Tuning a small helical binder against a bacterial RNA-binding protein

The starting design is a 65-residue minibinder that rests two of its helices against an RNA-binding protein from an Alphaproteobacteria bacterium. All the structures and outcomes here are predictions from a model, and no binding has been measured in an assay.

The target: MHRKNGAGIFHRHGRTSILPANKQSEARTPERRCIVSGEILPRDALIRFVVSPEGQLVFDVAEKLPGRGLWVRADAASLRQAIAKNSFARAARQKIELPEQLLEDVARQLAQRCIDLLGLARKSGAVAFGRAKVETQIKQGRTLLLICATEAGKDGKQTLHRLARALNPAVQSIDWLHSSELGLAFGAENVIHASVTQGRLADQILNAAMRLSAFRGEIHP

The starting design: MKSEEEMLKEVKEAVEKLVKDEEFKKMNEKEKQKKAWRIAKQLGPDNTPKLYALMMELLEEYENE

Structure prediction before any mutation:
Amino acid sequence: MHRKNGAGIFHRHGRTSILPANKQSEARTPERRCIVSGEILPRDALIRFVVSPEGQLVFDVAEKLPGRGLWVRADAASLRQAIAKNSFARAARQKIELPEQLLEDVARQLAQRCIDLLGLARKSGAVAFGRAKVETQIKQGRTLLLICATEAGKDGKQTLHRLARALNPAVQSIDWLHSSELGLAFGAENVIHASVTQGRLADQILNAAMRLSAFRGEIHP
Amino acid sequence: MKSEEEMLKEVKEAVEKLVKDEEFKKMNEKEKQKKAWRIAKQLGPDNTPKLYALMMELLEEYENE
Repeated sequence: MHRKNGAGIFHRHGRTSILPANKQSEARTPERRCIVSGEILPRDALIRFVVSPEGQLVFDVAEKLPGRGLWVRADAASLRQAIAKNSFARAARQKIELPEQLLEDVARQLAQRCIDLLGLARKSGAVAFGRAKVETQIKQGRTLLLICATEAGKDGKQTLHRLARALNPAVQSIDWLHSSELGLAFGAENVIHASVTQGRLADQILNAAMRLSAFRGEIHP
Repeated sequence: MKSEEEMLKEVKEAVEKLVKDEEFKKMNEKEKQKKAWRIAKQLGPDNTPKLYALMMELLEEYENE
């Protein structure tokens, strides 16, 4: 079962995460301030931008670019407000050139990030795809992330999710990716079901997909 | 469009040239970032941020060797 709240499915690797339990209060996601609302949010609820050396706004989908981060809540409405209120220039204290289709560009890059991460997970041997292979992997008890295409039937999603949770209560499930996108990631035409067994990659995929869902719900009529 | 392998190869070659370039070695951090950005733009105008990020990561790895 997934939650619907306009920002997509929120899933966390709770106590079954491989994160060290060395400090109780320090096992939290770093926080950043949204330049639009002033709200302080966990970093995985935000998207990062930087200003290029030539004064252009650049979406930093992997969060690896050097420079001061400009953070916006990860949804289309917040990004629209940032554009309308000139929030990037104000926060950076300089003139900034914005791409003409920033919203669409962000959504496209988030989708591509998901595809790239899934491809990496496949190359590392951490992915099963196809209903039968996914069920076999789930029954082995090692599944950390269950992925169903948006086209998958509700009963099928629920059945797989319940099986996966019974064998690993910490499993997370997402259904925001199209079957064609999963196909691109895995070198197949259309993929309805997939599962991931490597925690770091599963976390990265989940985070990227949740951000993408926030933009897809707002951009597509 | 270039494959991901081709882009990676080109970035690696560009970084290898940069780390041997005496003018680049003398640059401060802002100057290095501008140079890397320009090269990334030349290598792939449609993928400049991704190429730039990769270049900066590789340059940091060379400094830590």

From the binder's third helix, W37 lies across the target's S52, P53, E54 and V58, a patch of strand and loop. Nearby, the binder's K34 touches P53, Q33 touches P66, and K41 forms a salt bridge with E54. From the fourth helix, P49 sits on the target's V58, while Y52, A53 and M56 cover its L65 and P66 loop and E57 pairs with its K64. The binder's K50 pairs with D116 on a target helix, and its E4, from the first helix, lies near that same negative charge.

The first design changes P to Q at position 49 and K to A at position 50, replacing the proline on the target's V58 and the lysine paired with D116. By the score it is inferior to the start. The model cannot place it confidently, so there are no new contacts to read. Losing either the compact nonpolar contact or the salt bridge could be responsible.

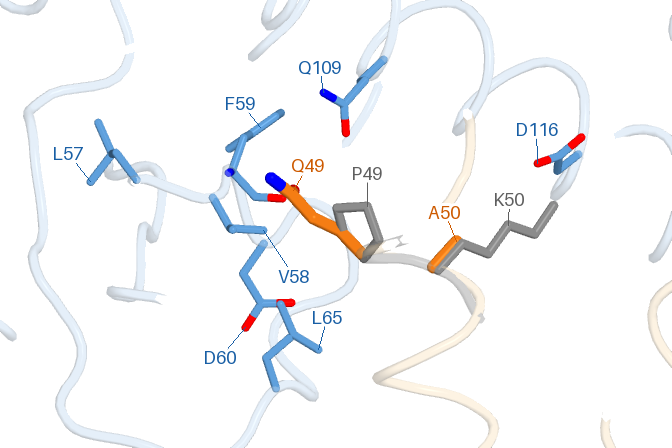
P to Q at 49 and K to A at 50, laid onto the earlier pose, with old side chains gray, new ones orange and target residues, including V58 and D116, blue. Dashes in these pictures mark polar contacts in a single prediction; the description keeps to bonds found in a majority of the models.

Again from the start, the next design changes K to E at position 34 and E to A at position 57. The old residues touch the target's P53 and K64, respectively. The result is about level by the score, though the pose is uncertain. That hints, weakly, that the K64 salt bridge is dispensable. Neither change is kept.

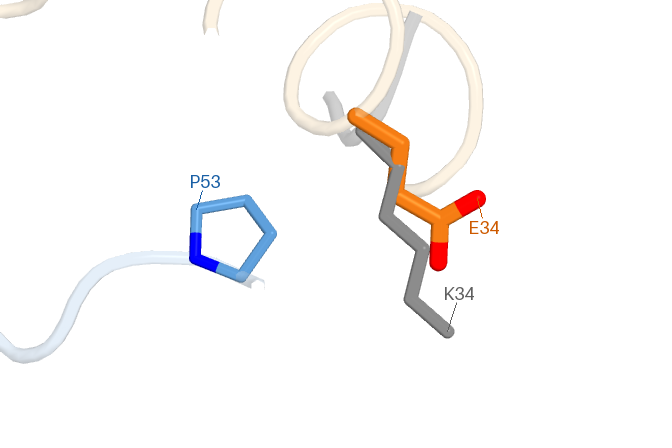
K to E at position 34, beside the target's P53.

Next come K to A at position 17, in the first helix, and E to Q at position 65, the binder's tail. Neither old residue has a steady contact with the target. The score is essentially unchanged. The new residues also stay clear of the interface, which probably explains it, and the start remains the best design so far.

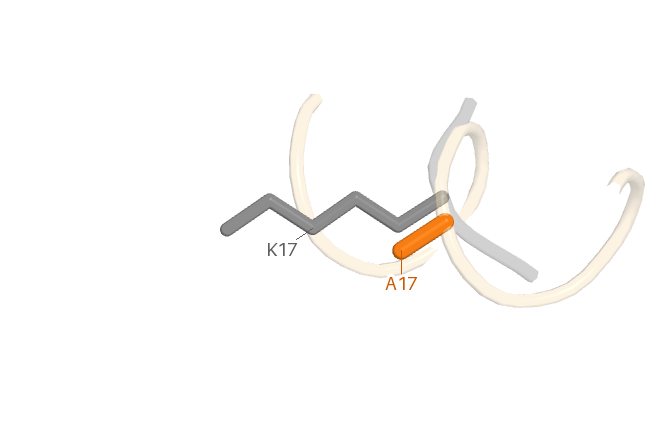
K to A at position 17, with no target residue close enough to draw.

Changing W to T at position 37 removes the large ring that covers the target's S52, P53, E54 and V58. This design is inferior by the score and has no reliable pose. Threonine is probably too small to cover that patch in the tryptophan's place.

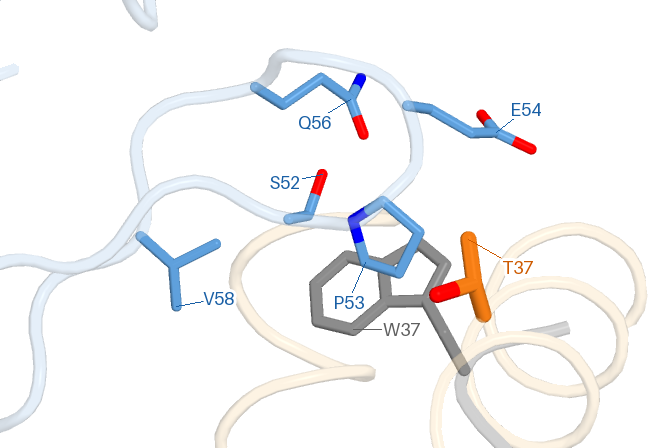
W to T at position 37, with the target's S52, P53, E54, Q56 and V58.

Another single change is E to T at position 29, a third-helix residue with no steady target contact. The score rates this design superior. T29 makes no steady contact either, though the binder's P49 now also touches the target's L65. The contacts offer no clear explanation, and the effect may be indirect. This becomes the best design so far, and T29 carries forward.

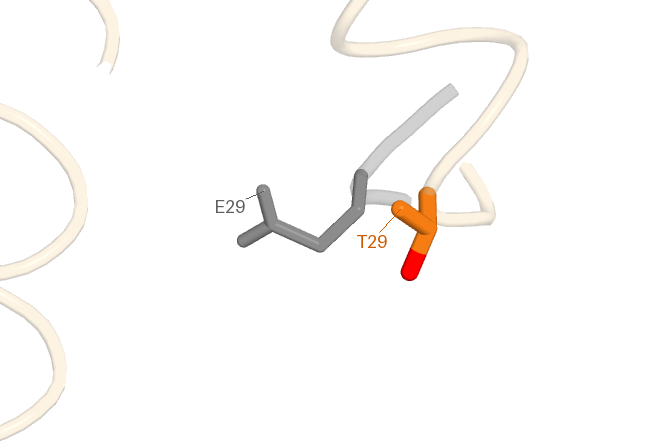
E to T at position 29, with no target residue in drawing range.

On that background, W to H at position 37 is combined with Y to F at position 52. Here W37 touches the target's S52, P53 and E54, and Y52 touches its P53 and P66. The pair is far inferior by the score, and the model finds no convincing placement. A smaller ring at 37 or the lost hydroxyl at 52 could each matter.

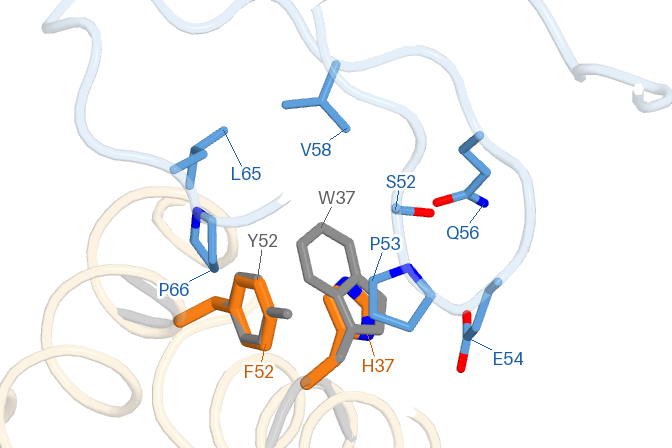
W to H at 37 and Y to F at 52, laid onto the earlier pose near the target's P53, V58 and P66.

Y to K at position 52, on its own, replaces the ring that contacts those two target prolines. By the score the design is far inferior, and its pose is uncertain. Aromatic rings stack well against proline, and a flexible, charged lysine is likely a poor substitute.

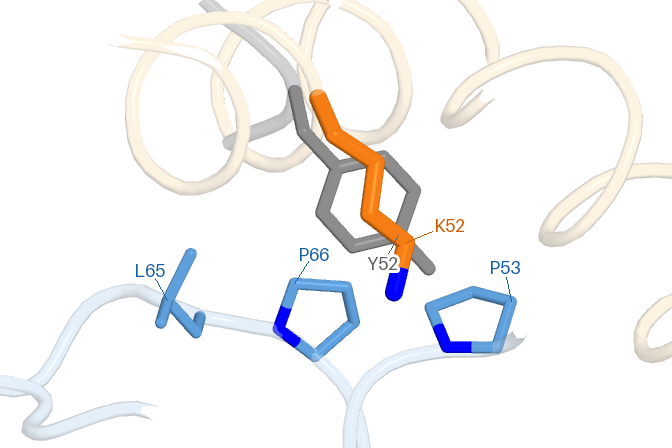
Y to K at position 52, laid onto the earlier pose beside the target's P53, L65 and P66.

The next design changes P to F at position 49, where the proline rests against the target's V58 and L65. It comes out far inferior by the score, with no dependable pose. Being nonpolar is evidently not enough here. The site may have little room, or the binder may rely on proline to shape the backbone early in its fourth helix.

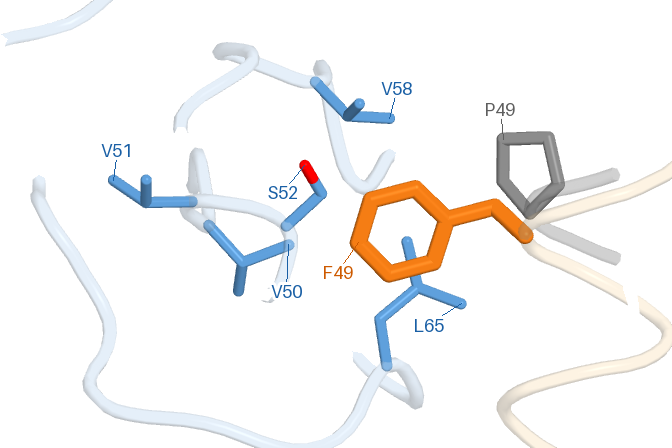
P to F at position 49, near the target's V50, V51, S52, V58 and L65.

W to T at position 37 now appears together with Y to T at position 52, replacing both rings that touch the target's P53. The score puts this far inferior to the best design so far. No pose can be trusted, but the result fits the earlier signs that this surface needs broad side chains over it.

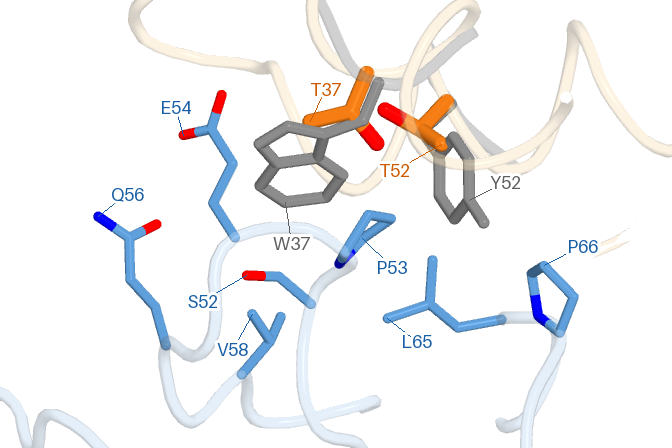
W to T at 37 and Y to T at 52, laid onto the earlier pose around the target's P53, V58 and P66.

Two charges are then reversed, E to R at position 4 and K to E at position 50. In the best design so far, neither residue holds a steady target contact. This design is far superior by the score. R4 forms a salt bridge with the target's D116 and leans on Q112, while E50 forms one with R108 and leans on Q109. Matching both charges on this target helix plausibly gives the binder a second anchor.

The pose shifts too. The binder's Q33 gains the target's P66, W37 gains Q56, and Y52 trades P66 for V58, while P49 loses L65. Both changes carry forward in the new best design so far.

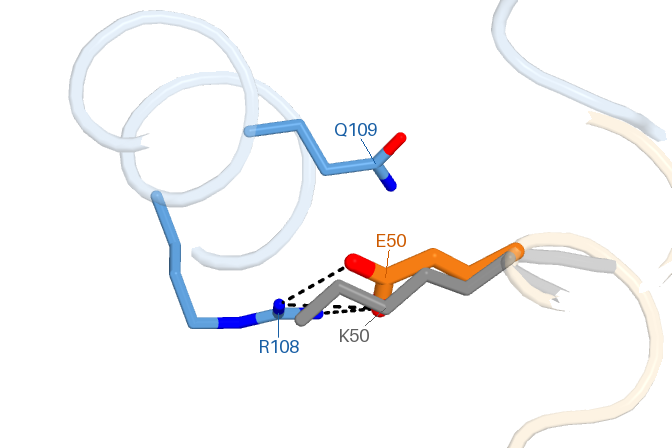
K to E at position 50, with the old binder laid onto the new pose beside the target's R108 and Q109.

Changing E to K at position 50 puts back the lysine in place of the glutamate that meets the target's R108 and Q109, with R4 left as it is. The result is inferior by the score. K50 only grazes Q109, and the salt bridge is gone. This shows that E50 helps in its own right, probably by complementing R108. The separate value of R4 remains untested.

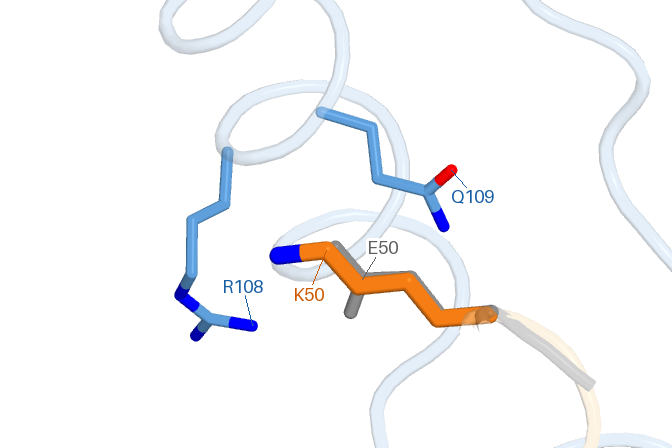
E to K at position 50, facing the target's R108 and Q109.

The following design changes A to W at position 53 and E to Q at position 60. The alanine touches the target's L65, and the glutamate just brushes K64. By the score it is about even with the best design so far. Yet W53 contacts the target's D60, V61 and L65, with a hydrogen bond to D60, and Q60 hydrogen bonds to the backbone of K64. The added contacts bring no clear gain in predicted binding, and neither change is kept.

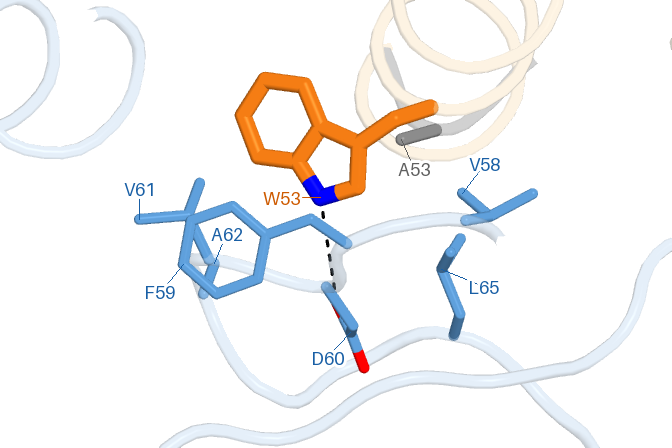
A to W at position 53, near the target's D60, V61 and L65.

P to I at position 49 replaces the proline on the target's V58 with a branched nonpolar residue. The score marks it far inferior. I49 still touches V58 and adds Q56, and the binder's E61 gains a salt bridge with the target's K64, but E50 loses its contact with Q109. As with glutamine and phenylalanine, the larger side chain or freer backbone may disturb how the helix sits.

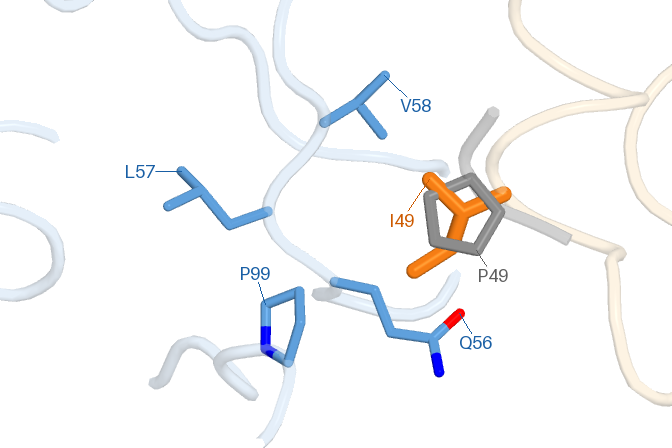
P to I at position 49, beside the target's Q56, L57 and V58.

Next, K to W at position 34 comes with W to I at position 37. K34 touches the target's P53, while W37 covers S52, P53, E54 and Q56 and hydrogen bonds to E54. The score hardly moves. The pose, however, is different: W34 covers the target's V50, V51, S52, P53 and V58, and I37 lies on L65 and P66. The new tryptophan seems to take over much of the old one's patch, which may be why losing W37 is tolerated here. The changes are not kept.

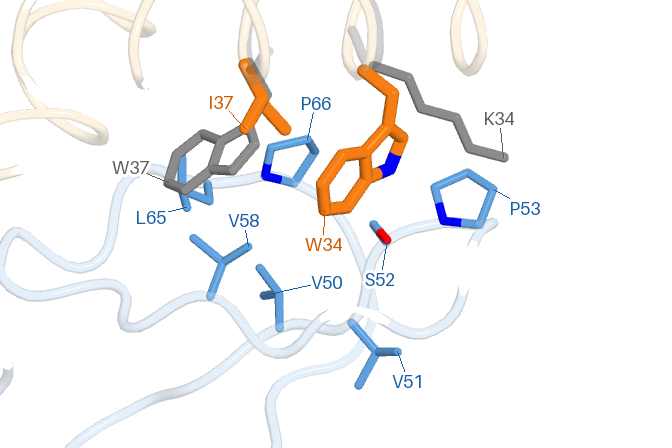
K to W at 34 and W to I at 37, with the old binder laid onto the new pose near the target's P53, V58, L65 and P66.

E to I at position 60 replaces the binder glutamate that brushes the target's K64. This design is superior by the score. I60 makes only faint contact with the target's K64 and P66, too little to explain the gain. A nonpolar side chain may suit this edge of the interface, but that is tentative. I60 carries forward in the new best design so far.

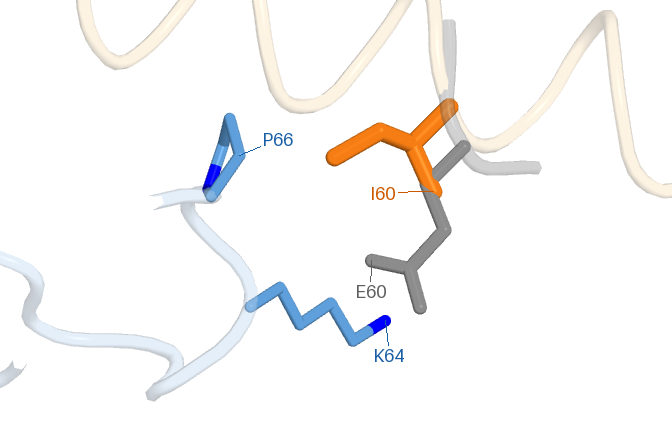
E to I at position 60, near the target's K64 and P66.

E to D at position 57 and I to V at position 60 shorten two side chains. E57 now lies near the like charge of the target's D60, and I60 grazes K64 and P66. By the score the design is far inferior. D57 and V60 keep the same neighbours, so the contacts do not account for the drop. Both residues favor helices less than those they replace, which could weaken the fourth helix, but neither can be blamed alone.

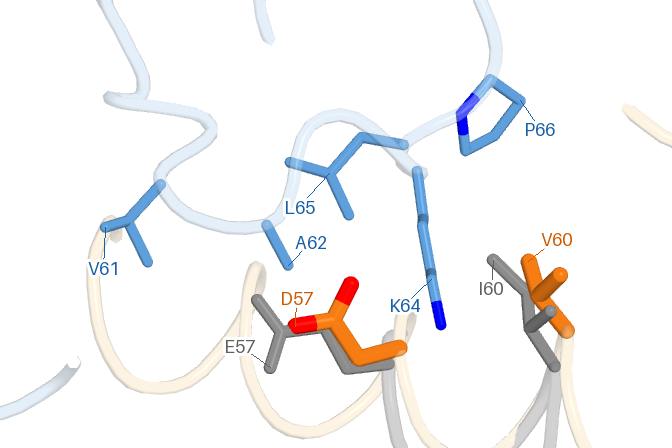
E to D at 57 and I to V at 60, near the target's K64, L65 and P66.

The best design overall therefore carries four changes: E to R at position 4, E to T at 29, K to E at 50 and E to I at 60. It is far superior to the start by the score, and the model is confident in its interface.

The final design: MKSREEMLKEVKEAVEKLVKDEEFKKMNTKEKQKKAWRIAKQLGPDNTPELYALMMELLIEYENE

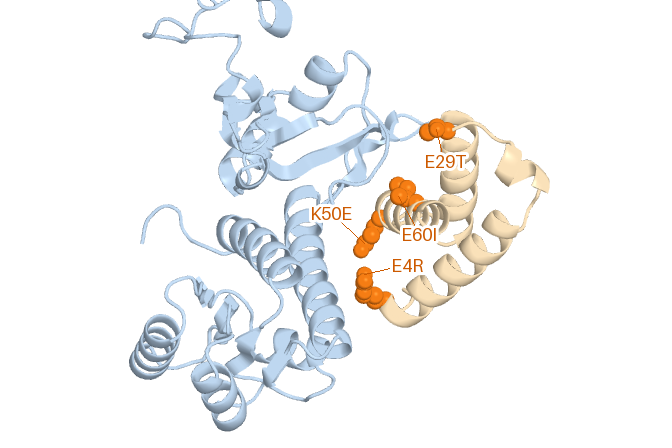
The whole final complex, with the target pale blue, the binder pale orange and the side chains that differ from the start as orange spheres.

For this target, the predictions favor aromatic cover over the patch around its P53 and V58, supplied by the binder's W37 and Y52, with a compact proline at position 49 against V58. The binder's Q33 and M56 meet the target's L65 and P66 loop, though neither was varied. Along the target's helix, the predictions favor an acidic residue at position 50 facing R108, and the best design pairs it with an arginine at position 4 facing D116. Threonine at 29 and isoleucine at 60 are also favored, for less clear reasons.

The predictions argue against replacing P49, putting lysine at 52 or opposite the target's R108, shortening 57 and 60 together, and shrinking W37 without another large ring to cover its patch.